# Designing a nanobody against a Pseudomonas TatD family hydrolase

Our target is a TatD family hydrolase from Pseudomonas, and the sequence may represent just one domain. The site is a mostly helical surface that mixes hydrophobic and charged side chains.

Here is the target: MLVDSHCHLDRLDLAQHDGSLDAALNAARGRGVGHFLCIGVSADNASAVKALAERYADVDCSVGIHPLDVKPGEMPPLDWLLKELDHPRVVAIGETGLDYHYEPEAAELQQASFRLHLEAASVTGKPVIIHTRGARRYIEPSA

And here is our starting nanobody: DVQLVESGGGLVQPGGSLRLSCAASESLWLFILMAWYRQGPGEQRELVAVISRRMNPYYADSVKGRFTISRDNAKNMVYLLMSNLRPEDTAVYYCNRVSQEPWGQGTQVTVSS

The predicted pose of the binder on its target:
């Protein structure tokens, strides 16, 4: 059995499947995929990924704020995240983490968001889907 | 609908302690997360503490080290032990299932010399 553990079913280009998500999923099932994990990346898509998981028995989802989606003054509070996580089909927290490659000047905001997600993980016990890019890189000049 | 009834508030001097209680009309085993919130005069309701069914807690930075949340699933009770109280802790305190309607009436805590 194959598991698609990182997919964005709410963002699929359905033109290849006659505009039908059912057809796209059936094609993946025909290739041997037995379970899907649909990944949340923002407050805006949290209800969409939860709705997909409620619609399909072989779909679970995550809820979280991707580091590139964190904006000043728009970071949801912890109780929003905890409420979204209090759902049987939300099996993971994420996608969250740090991305200094594309938005290096947002480092403090990303770190605050990442800590918020880790706090949610500590209280809920749910696993975290972590994105890191450029956060551990420091290029020292060649001698 | 679960009914949540808060009690144990009162007037206390700075540095004092209070223990808040929340009685649930249904088994707490049904609820993964239970929380305490507070709302001061003219302020929005804010999250104070959360406790999971497995007894993992979260605390807001403003109350860490001073407040302790606990739950007794067998007795359907949630508690908030508040120590070293400050005037800034003055608020109506609410027990909830993490921002879910309906809210109870809350219990008033007033910290004043």
């Amino acid at each position: 059995m194959l598991v698609d553990s990182h997919c964005h079913l709410d963002r699929l280009d359905l033109a290849q499947h006659d505009g039908s998500l059912d057809a796209a999923l059936n094609a993946a099932r025909g290739r041997g995929v037995g379970h899907f994990l649909c990944i949340g990346v923002s407050a805006d898509n949290a209800s969409a990924v939860k709705a997909l998981a409620e619609r399909y028995a072989d779909v679970d989802c995550s809820v979280g704020i991707h580091p590139l989606d964190v904006k000043p003054g728009e970071m949801p509070p912890l109780d929003w995240l905890l409420k979204e996580l209090d759902h049987p089909r939300v099996v993971a927290i994420g996608e969250t983490g740090l991305d200094y490659h594309y938005e290096p000047e947002a480092a403090e905001l990303q770190q605050a968001s990442f800590r918020l997600h880790l706090e949610a993980a500590s209280v809920t016990g749910k696993p975290v889907i972590i994105h890191t890019r450029g956060a551990r890189r420091y290029i020292e000049p060649s001698a | 609908d679960v009914q949540l009834v808060e009690s144990g508030g009162g007037l206390v001097q700075p540095g004092g302690s209070l223990r808040l209680s929340c009685a649930a009309s249904e088994s707490l085993w049904l609820f993964i997360l239970m929380a305490w919130y507070r709302q001061g005069p003219g302020e929005q309701r804010e999250l104070v503490a959360v406790i999971s069914r497995r007894m993992n807690p979260y605390y807001a930075d403003s109350v860490k080290g001073r407040f302790t949340i606990s739950r007794d699933n067998a007795k359907n009770m949630v508690y908030l032990l508040m120590s070293n109280l400050r005037p800034e802790d003055t608020a109506v305190y609410y027990c909830n299932r993490v921002s879910q309607e309906p809210w109870g009436q809350g219990t008033q805590v007033t910290v004043s010399s």

Numbering runs sequentially along each chain, without an antibody scheme. Every structure and binding effect here is computed rather than measured.

At the start, binder Leu33 in CDR1 and Val50 in CDR2 lie against target Leu82. Binder Ser52, Asn56 and Tyr58, also in CDR2, gather around target Val123. Framework residues Tyr37 and Leu47 meet target Asp79, while CDR3 positions 98 to 100 reach target Lys83. Each round makes replacements in the best binder so far, which we call the working design.

## Round 1

Following Ser52 to Ile in CDR2, this binder is predicted to bind less tightly. Serine hydrogen-bonds to the backbone of target Val123, which isoleucine's side chain cannot do. The binder adopts a different pose, with Ile52 against target Leu118 and Ile139, suggesting that serine helps set the orientation. We keep serine.

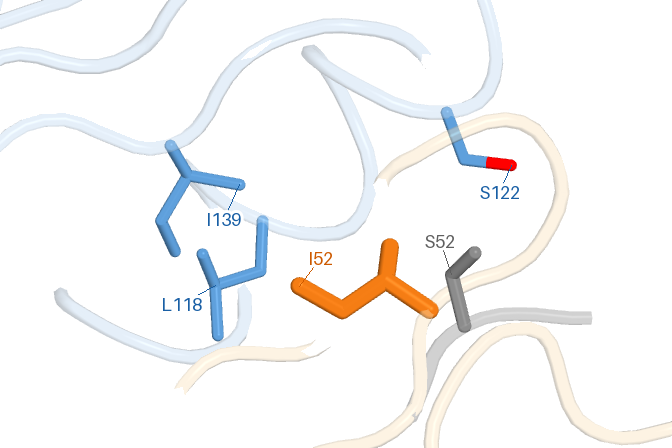
Ser52 to Ile near target Leu118, Ser122 and Ile139, with the old binder overlaid on the new pose (old side chain gray, new orange, target blue). The close-ups each come from a single predicted structure, whose polar contacts are dashed; the discussion ignores those that don't recur across predictions.

## Round 2

Upon changing Ser52 to Thr, Tyr58 to Phe and Gln100 to Val, the complex is expected to form far less readily. The original CDR2 pair engages target Leu78, Glu119 and Val123, while Gln100 touches target Lys83. The variant cannot be placed reliably, so we discard it without blaming any single replacement.

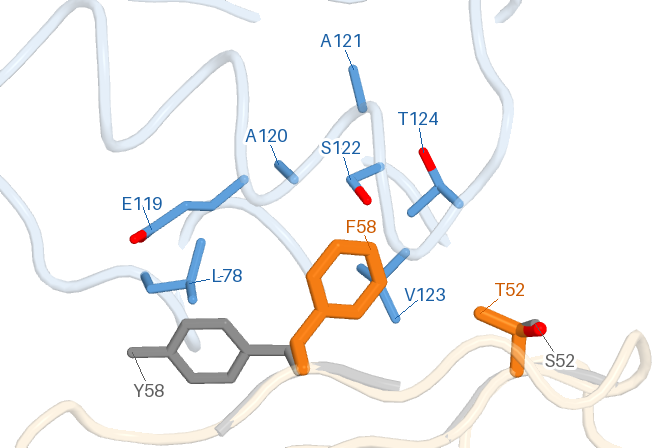
Tyr58 to Phe and Ser52 to Thr, overlaid on the earlier pose near target Leu78, Glu119 and Val123.

## Round 3

With Pro57 to Trp in place in CDR2, predicted binding is weaker than for the working design. Proline only grazes target Val123, yet the variant has no dependable pose. Perhaps proline's rigidity supports the neighboring contact residues. Proline stays.

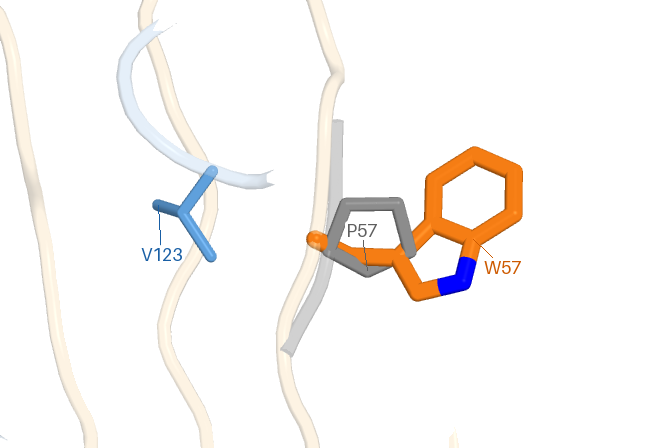
Pro57 to Trp beside target Val123.

## Round 4

Following Ser52 to Lys, Asn56 to Ser and Pro57 to Met, we expect much looser binding. All three original residues sit by target Val123, and the new binder's position is uncertain. Rebuilding this part of CDR2 may spoil its fit, so we move on without these changes.

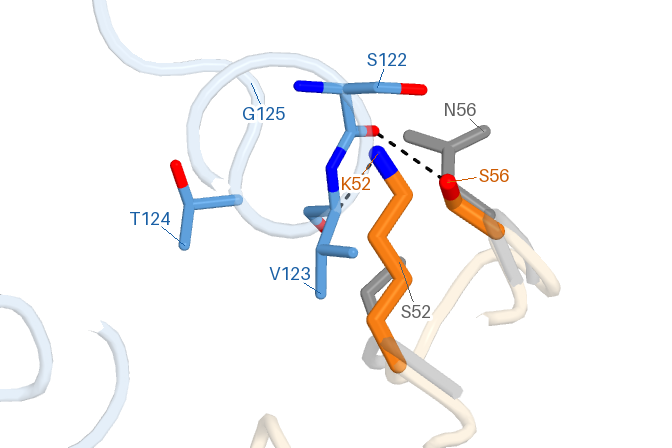
Ser52 to Lys and Asn56 to Ser near target Ser122 through Gly125.

## Round 5

Upon changing Tyr58 to Phe, Val98 to Ile and Ser99 to Ala, the modelled complex forms about as readily. Phe58 and Ile98 keep their predecessors' partners. Ala99 loses the hydrogen bond to target Asp79 but retains its backbone bond to target Lys83. Both removed hydroxyls seem dispensable in this combination, but the working design is unchanged.

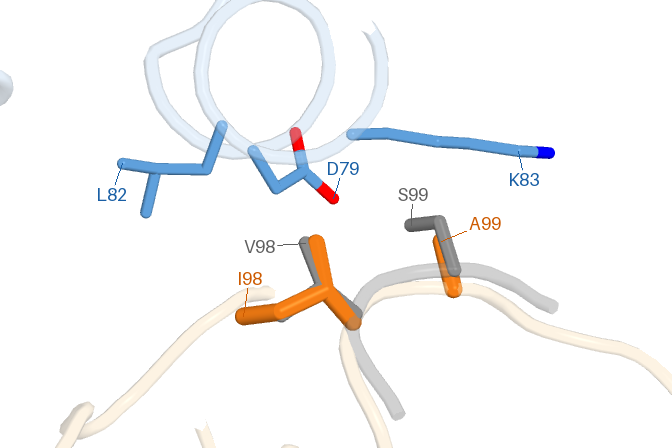
Val98 to Ile and Ser99 to Ala with target Asp79, Leu82 and Lys83.

## Round 6

With Leu33 to Thr, Ser52 to Thr and Val98 to Thr, computed binding is far weaker. Binder Leu33 and Val98 normally cover target Leu82, while Ser52 bonds to target Val123. No convincing pose remains. Polar threonines may cover leucine poorly, though the three effects cannot be separated. We keep none.

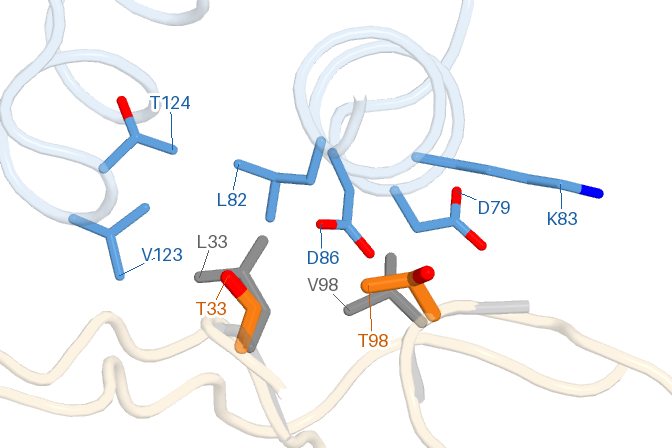
Val98 to Thr and Leu33 to Thr, overlaid on the earlier pose near target Asp79, Leu82, Lys83 and Thr124.

## Round 7

Following Tyr58 to His, the binder is predicted to hold less tightly. Histidine still meets target Leu78, Glu119 and Val123, so the contacts alone do not explain this. A smaller, more polar ring may suit that partly hydrophobic patch less well. Tyrosine stays.

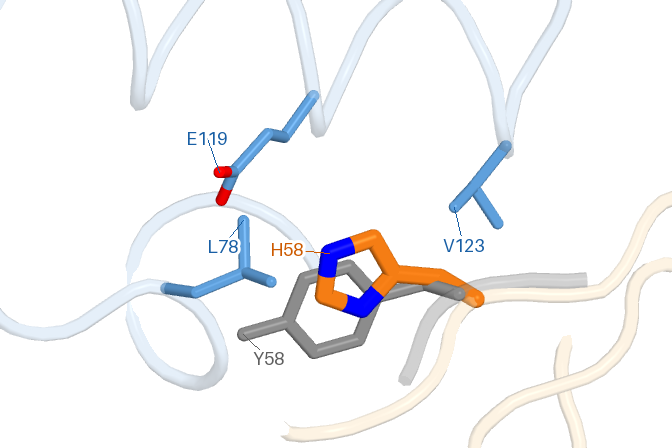
Tyr58 to His among target Leu78, Glu119 and Val123.

## Round 8

Upon shortening Leu33 to Val in CDR1, the complex is expected to form less readily. Leucine reaches target Leu82 and Thr124, whereas valine just brushes target Val123. Binder Asn56 gains a hydrogen bond to the backbone of target Ser122, and binder Ser99 loses its bond to target Asp79. Reach appears to matter, and we retain leucine.

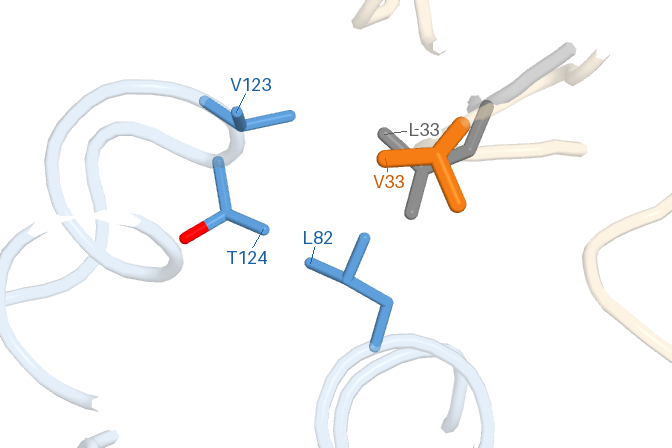
Leu33 to Val near target Leu82, Val123 and Thr124.

## Round 9

With Trp29 to Arg, Leu30 to Asn and Gln100 to Arg in place, predicted binding is stronger. CDR1 positions 29 and 30 make no lasting target contact before or after. In CDR3, Arg100 preserves the contact with target Lys83 and adds a salt bridge to Asp86, in a target loop. That charge pairing is a plausible explanation, although it is not tested alone. All three replacements enter the working design.

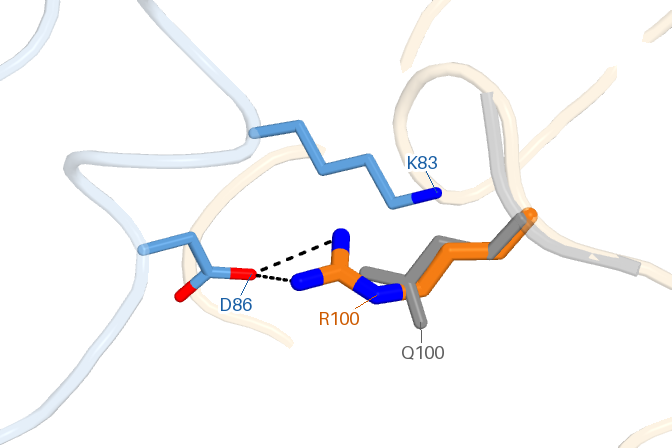
Gln100 to Arg with target Lys83 and Asp86.

## Round 10

Following Tyr58 to His on this new background, we expect far looser binding. Again the ring keeps its partners, target Leu78, Glu119 and Val123. Touching the same residues evidently does not guarantee an equally favorable interaction, and tyrosine remains.

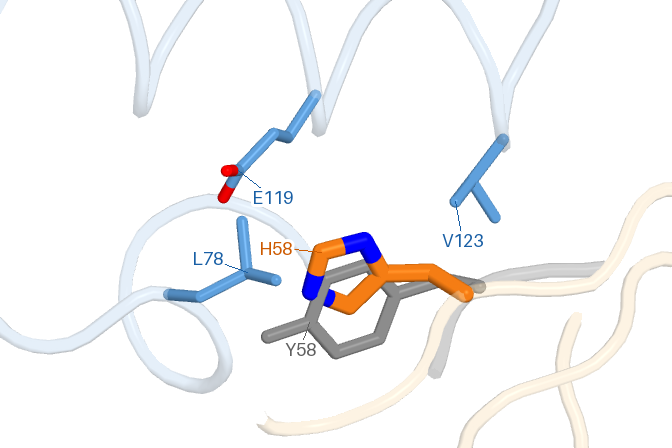
Tyr58 to His beside target Leu78, Glu119 and Val123.

## Round 11

Upon changing Ser52 to Asn, the modelled complex forms far less readily. In this working design, serine only skims target Val123, yet the variant lacks a reliable pose. So light a contact does not explain so large a loss. We keep serine.

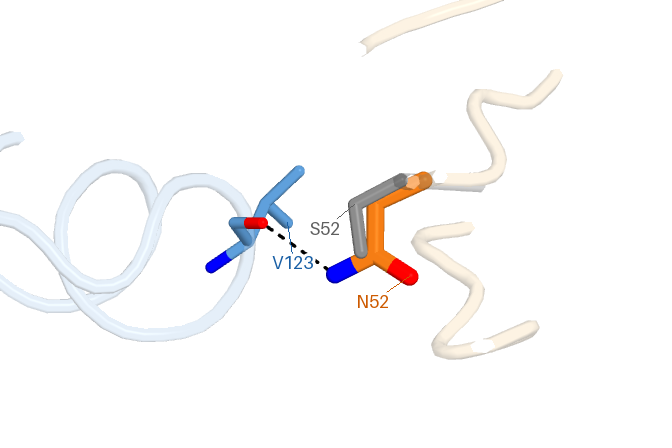
Ser52 to Asn beside target Val123.

## Round 12

With Val50 to Tyr, Ser52 to Glu and Asn56 to Trp, computed binding is much weaker. The compact originals face target Leu82 and Val123, and their larger replacements leave the pose unresolved. Crowding or the added charge could be responsible. We drop all three.

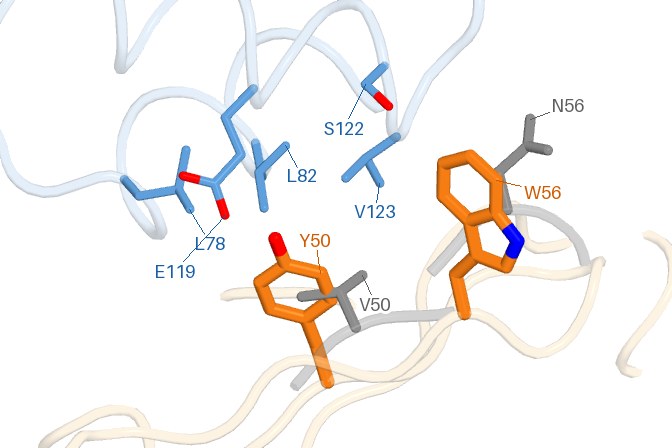
Val50 to Tyr and Asn56 to Trp near target Leu78, Leu82 and Val123.

## Round 13

Following Leu33 to Met, this binder is predicted to bind about as tightly as the working design. Methionine preserves the contact with target Leu82 and also reaches target Asp86 and Val123. Another long hydrophobic side chain seems acceptable, but the extra contacts bring no clear benefit, so leucine stays.

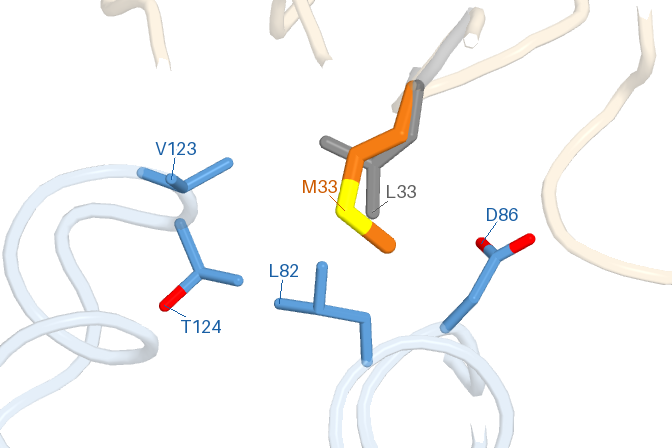
Leu33 to Met with target Leu82, Asp86, Val123 and Thr124.

## Round 14

Upon changing Asn56 to Asp, the complex is expected to form less readily. Asparagine rests against target Val123, while aspartate makes only glancing contact there and at target Ser122. Their shapes are similar, which suggests that negative charge is unwelcome beside this uncharged patch. We retain asparagine.

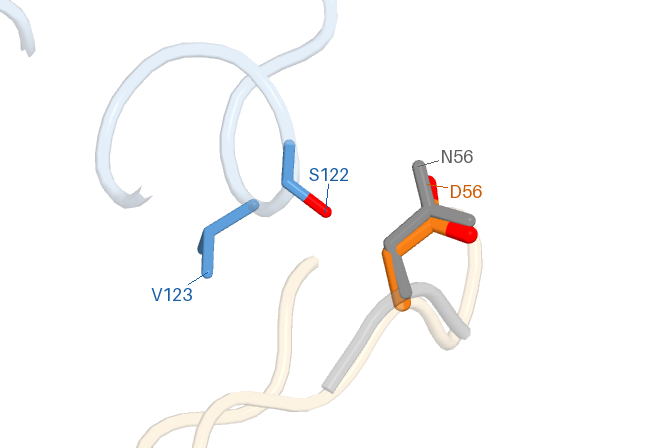
Asn56 to Asp near target Ser122 and Val123.

## Round 15

With Tyr58 to Met, Ser99 to Trp and Arg100 to Tyr, predicted binding is far weaker. Together they remove the ring against target Leu78, add bulk near target Lys83 and eliminate the charge paired with target Asp86. Without a trustworthy pose we cannot apportion the damage, and none carries forward.

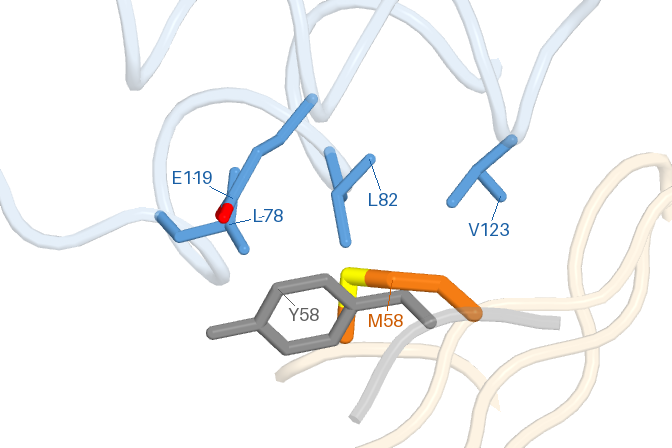
Tyr58 to Met among target Leu78, Leu82, Glu119 and Val123.

## Round 16

Following Ser99 to Lys in CDR3, we expect tighter binding. Lysine keeps the backbone hydrogen bond to target Lys83 and now lies against target Asp79, although binder Val98 loses contact with target Leu82. A long, positive side chain probably suits the acidic neighbor, even though no salt bridge is seen. Lys99 joins the working design.

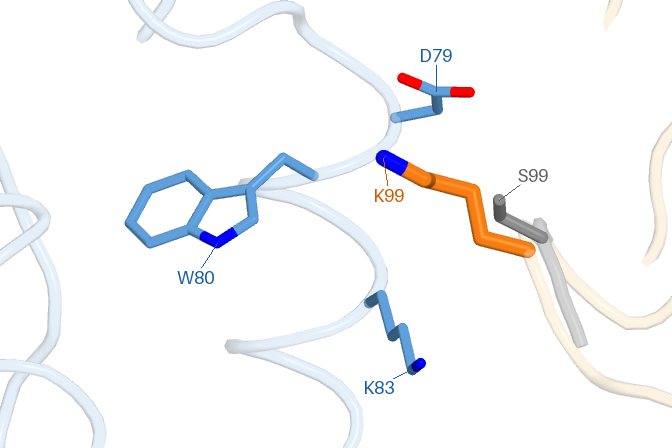
Ser99 to Lys with target Asp79, Trp80 and Lys83.

## Round 17

Upon changing Ser52 to Asn, Pro57 to Thr and Arg100 to Lys, the modelled complex forms less readily. Asn52 maintains the hydrogen bond to the backbone of target Val123, and Thr57, like proline, hardly touches that residue. Lys100 preserves the salt bridge to target Asp86 but leaves target Lys83. Binder Val98 and Lys99 also lose their hold on that lysine, and binder Asn56 loses target Val123. Keeping the charge pair appears insufficient when surrounding contacts loosen, so we decline the set.

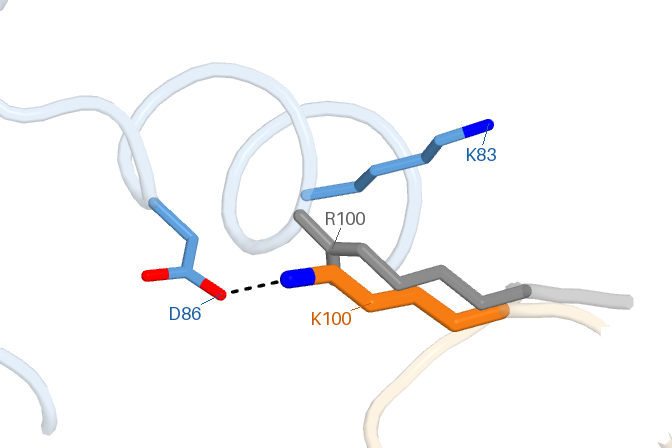
Arg100 to Lys with target Lys83 and Asp86.

## Round 18

With Val98 to Phe, Lys99 to Asn and Arg100 to Leu, computed binding is much weaker. This CDR3 stretch normally engages target Asp79, Lys83 and Asp86, and the variant finds no credible placement. Lost positive charges, added bulk or both may be responsible. The working design stands.

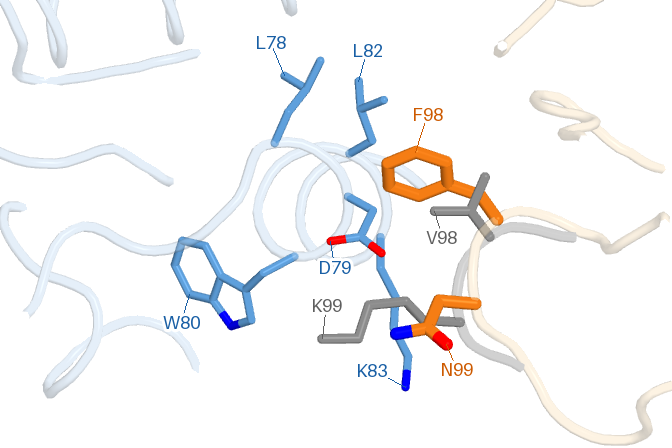
Val98 to Phe and Lys99 to Asn, overlaid on the earlier pose near target Asp79, Leu82 and Lys83.

## What this target wants

Our best design comes from round 16: DVQLVESGGGLVQPGGSLRLSCAASESLRNFILMAWYRQGPGEQRELVAVISRRMNPYYADSVKGRFTISRDNAKNMVYLLMSNLRPEDTAVYYCNRVKREPWGQGTQVTVSS

It carries Trp29 to Arg, Leu30 to Asn, Ser99 to Lys and Gln100 to Arg. Its predicted binding is far better than the starting nanobody's, with moderate confidence in the modelled interface.

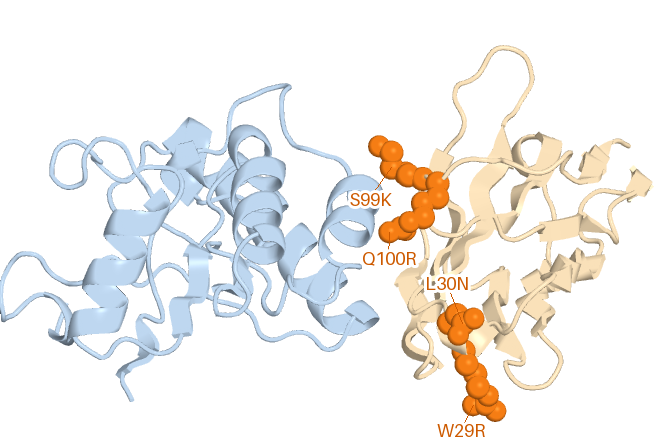
The final complex, with the target pale blue, the binder pale orange and side chains that differ from the start as orange spheres.

The predictions favor hydrophobic coverage of the target's leucines. Binder position 33 does best with leucine or methionine, reaching target Leu82 alongside binder Val50. Position 58 favors a large aromatic ring against target Leu78 and Glu119: tyrosine, or phenylalanine in one tolerated combination.

Around target Val123, they favor the binder's compact Ser52, neutral Asn56 and rigid Pro57. In CDR3, they favor a modest aliphatic residue at 98, then long positive side chains: Lys99 beside target Asp79, and Arg100 spanning target Lys83 and Asp86. Framework Tyr37 and Leu47 also engage target Asp79, though neither is varied here.

Finally, the predictions argue against shortening position 33, enlarging position 52, putting negative charge at 56 or using histidine at 58. They also discourage combinations that add bulky rings to CDR3 while removing its positive charge.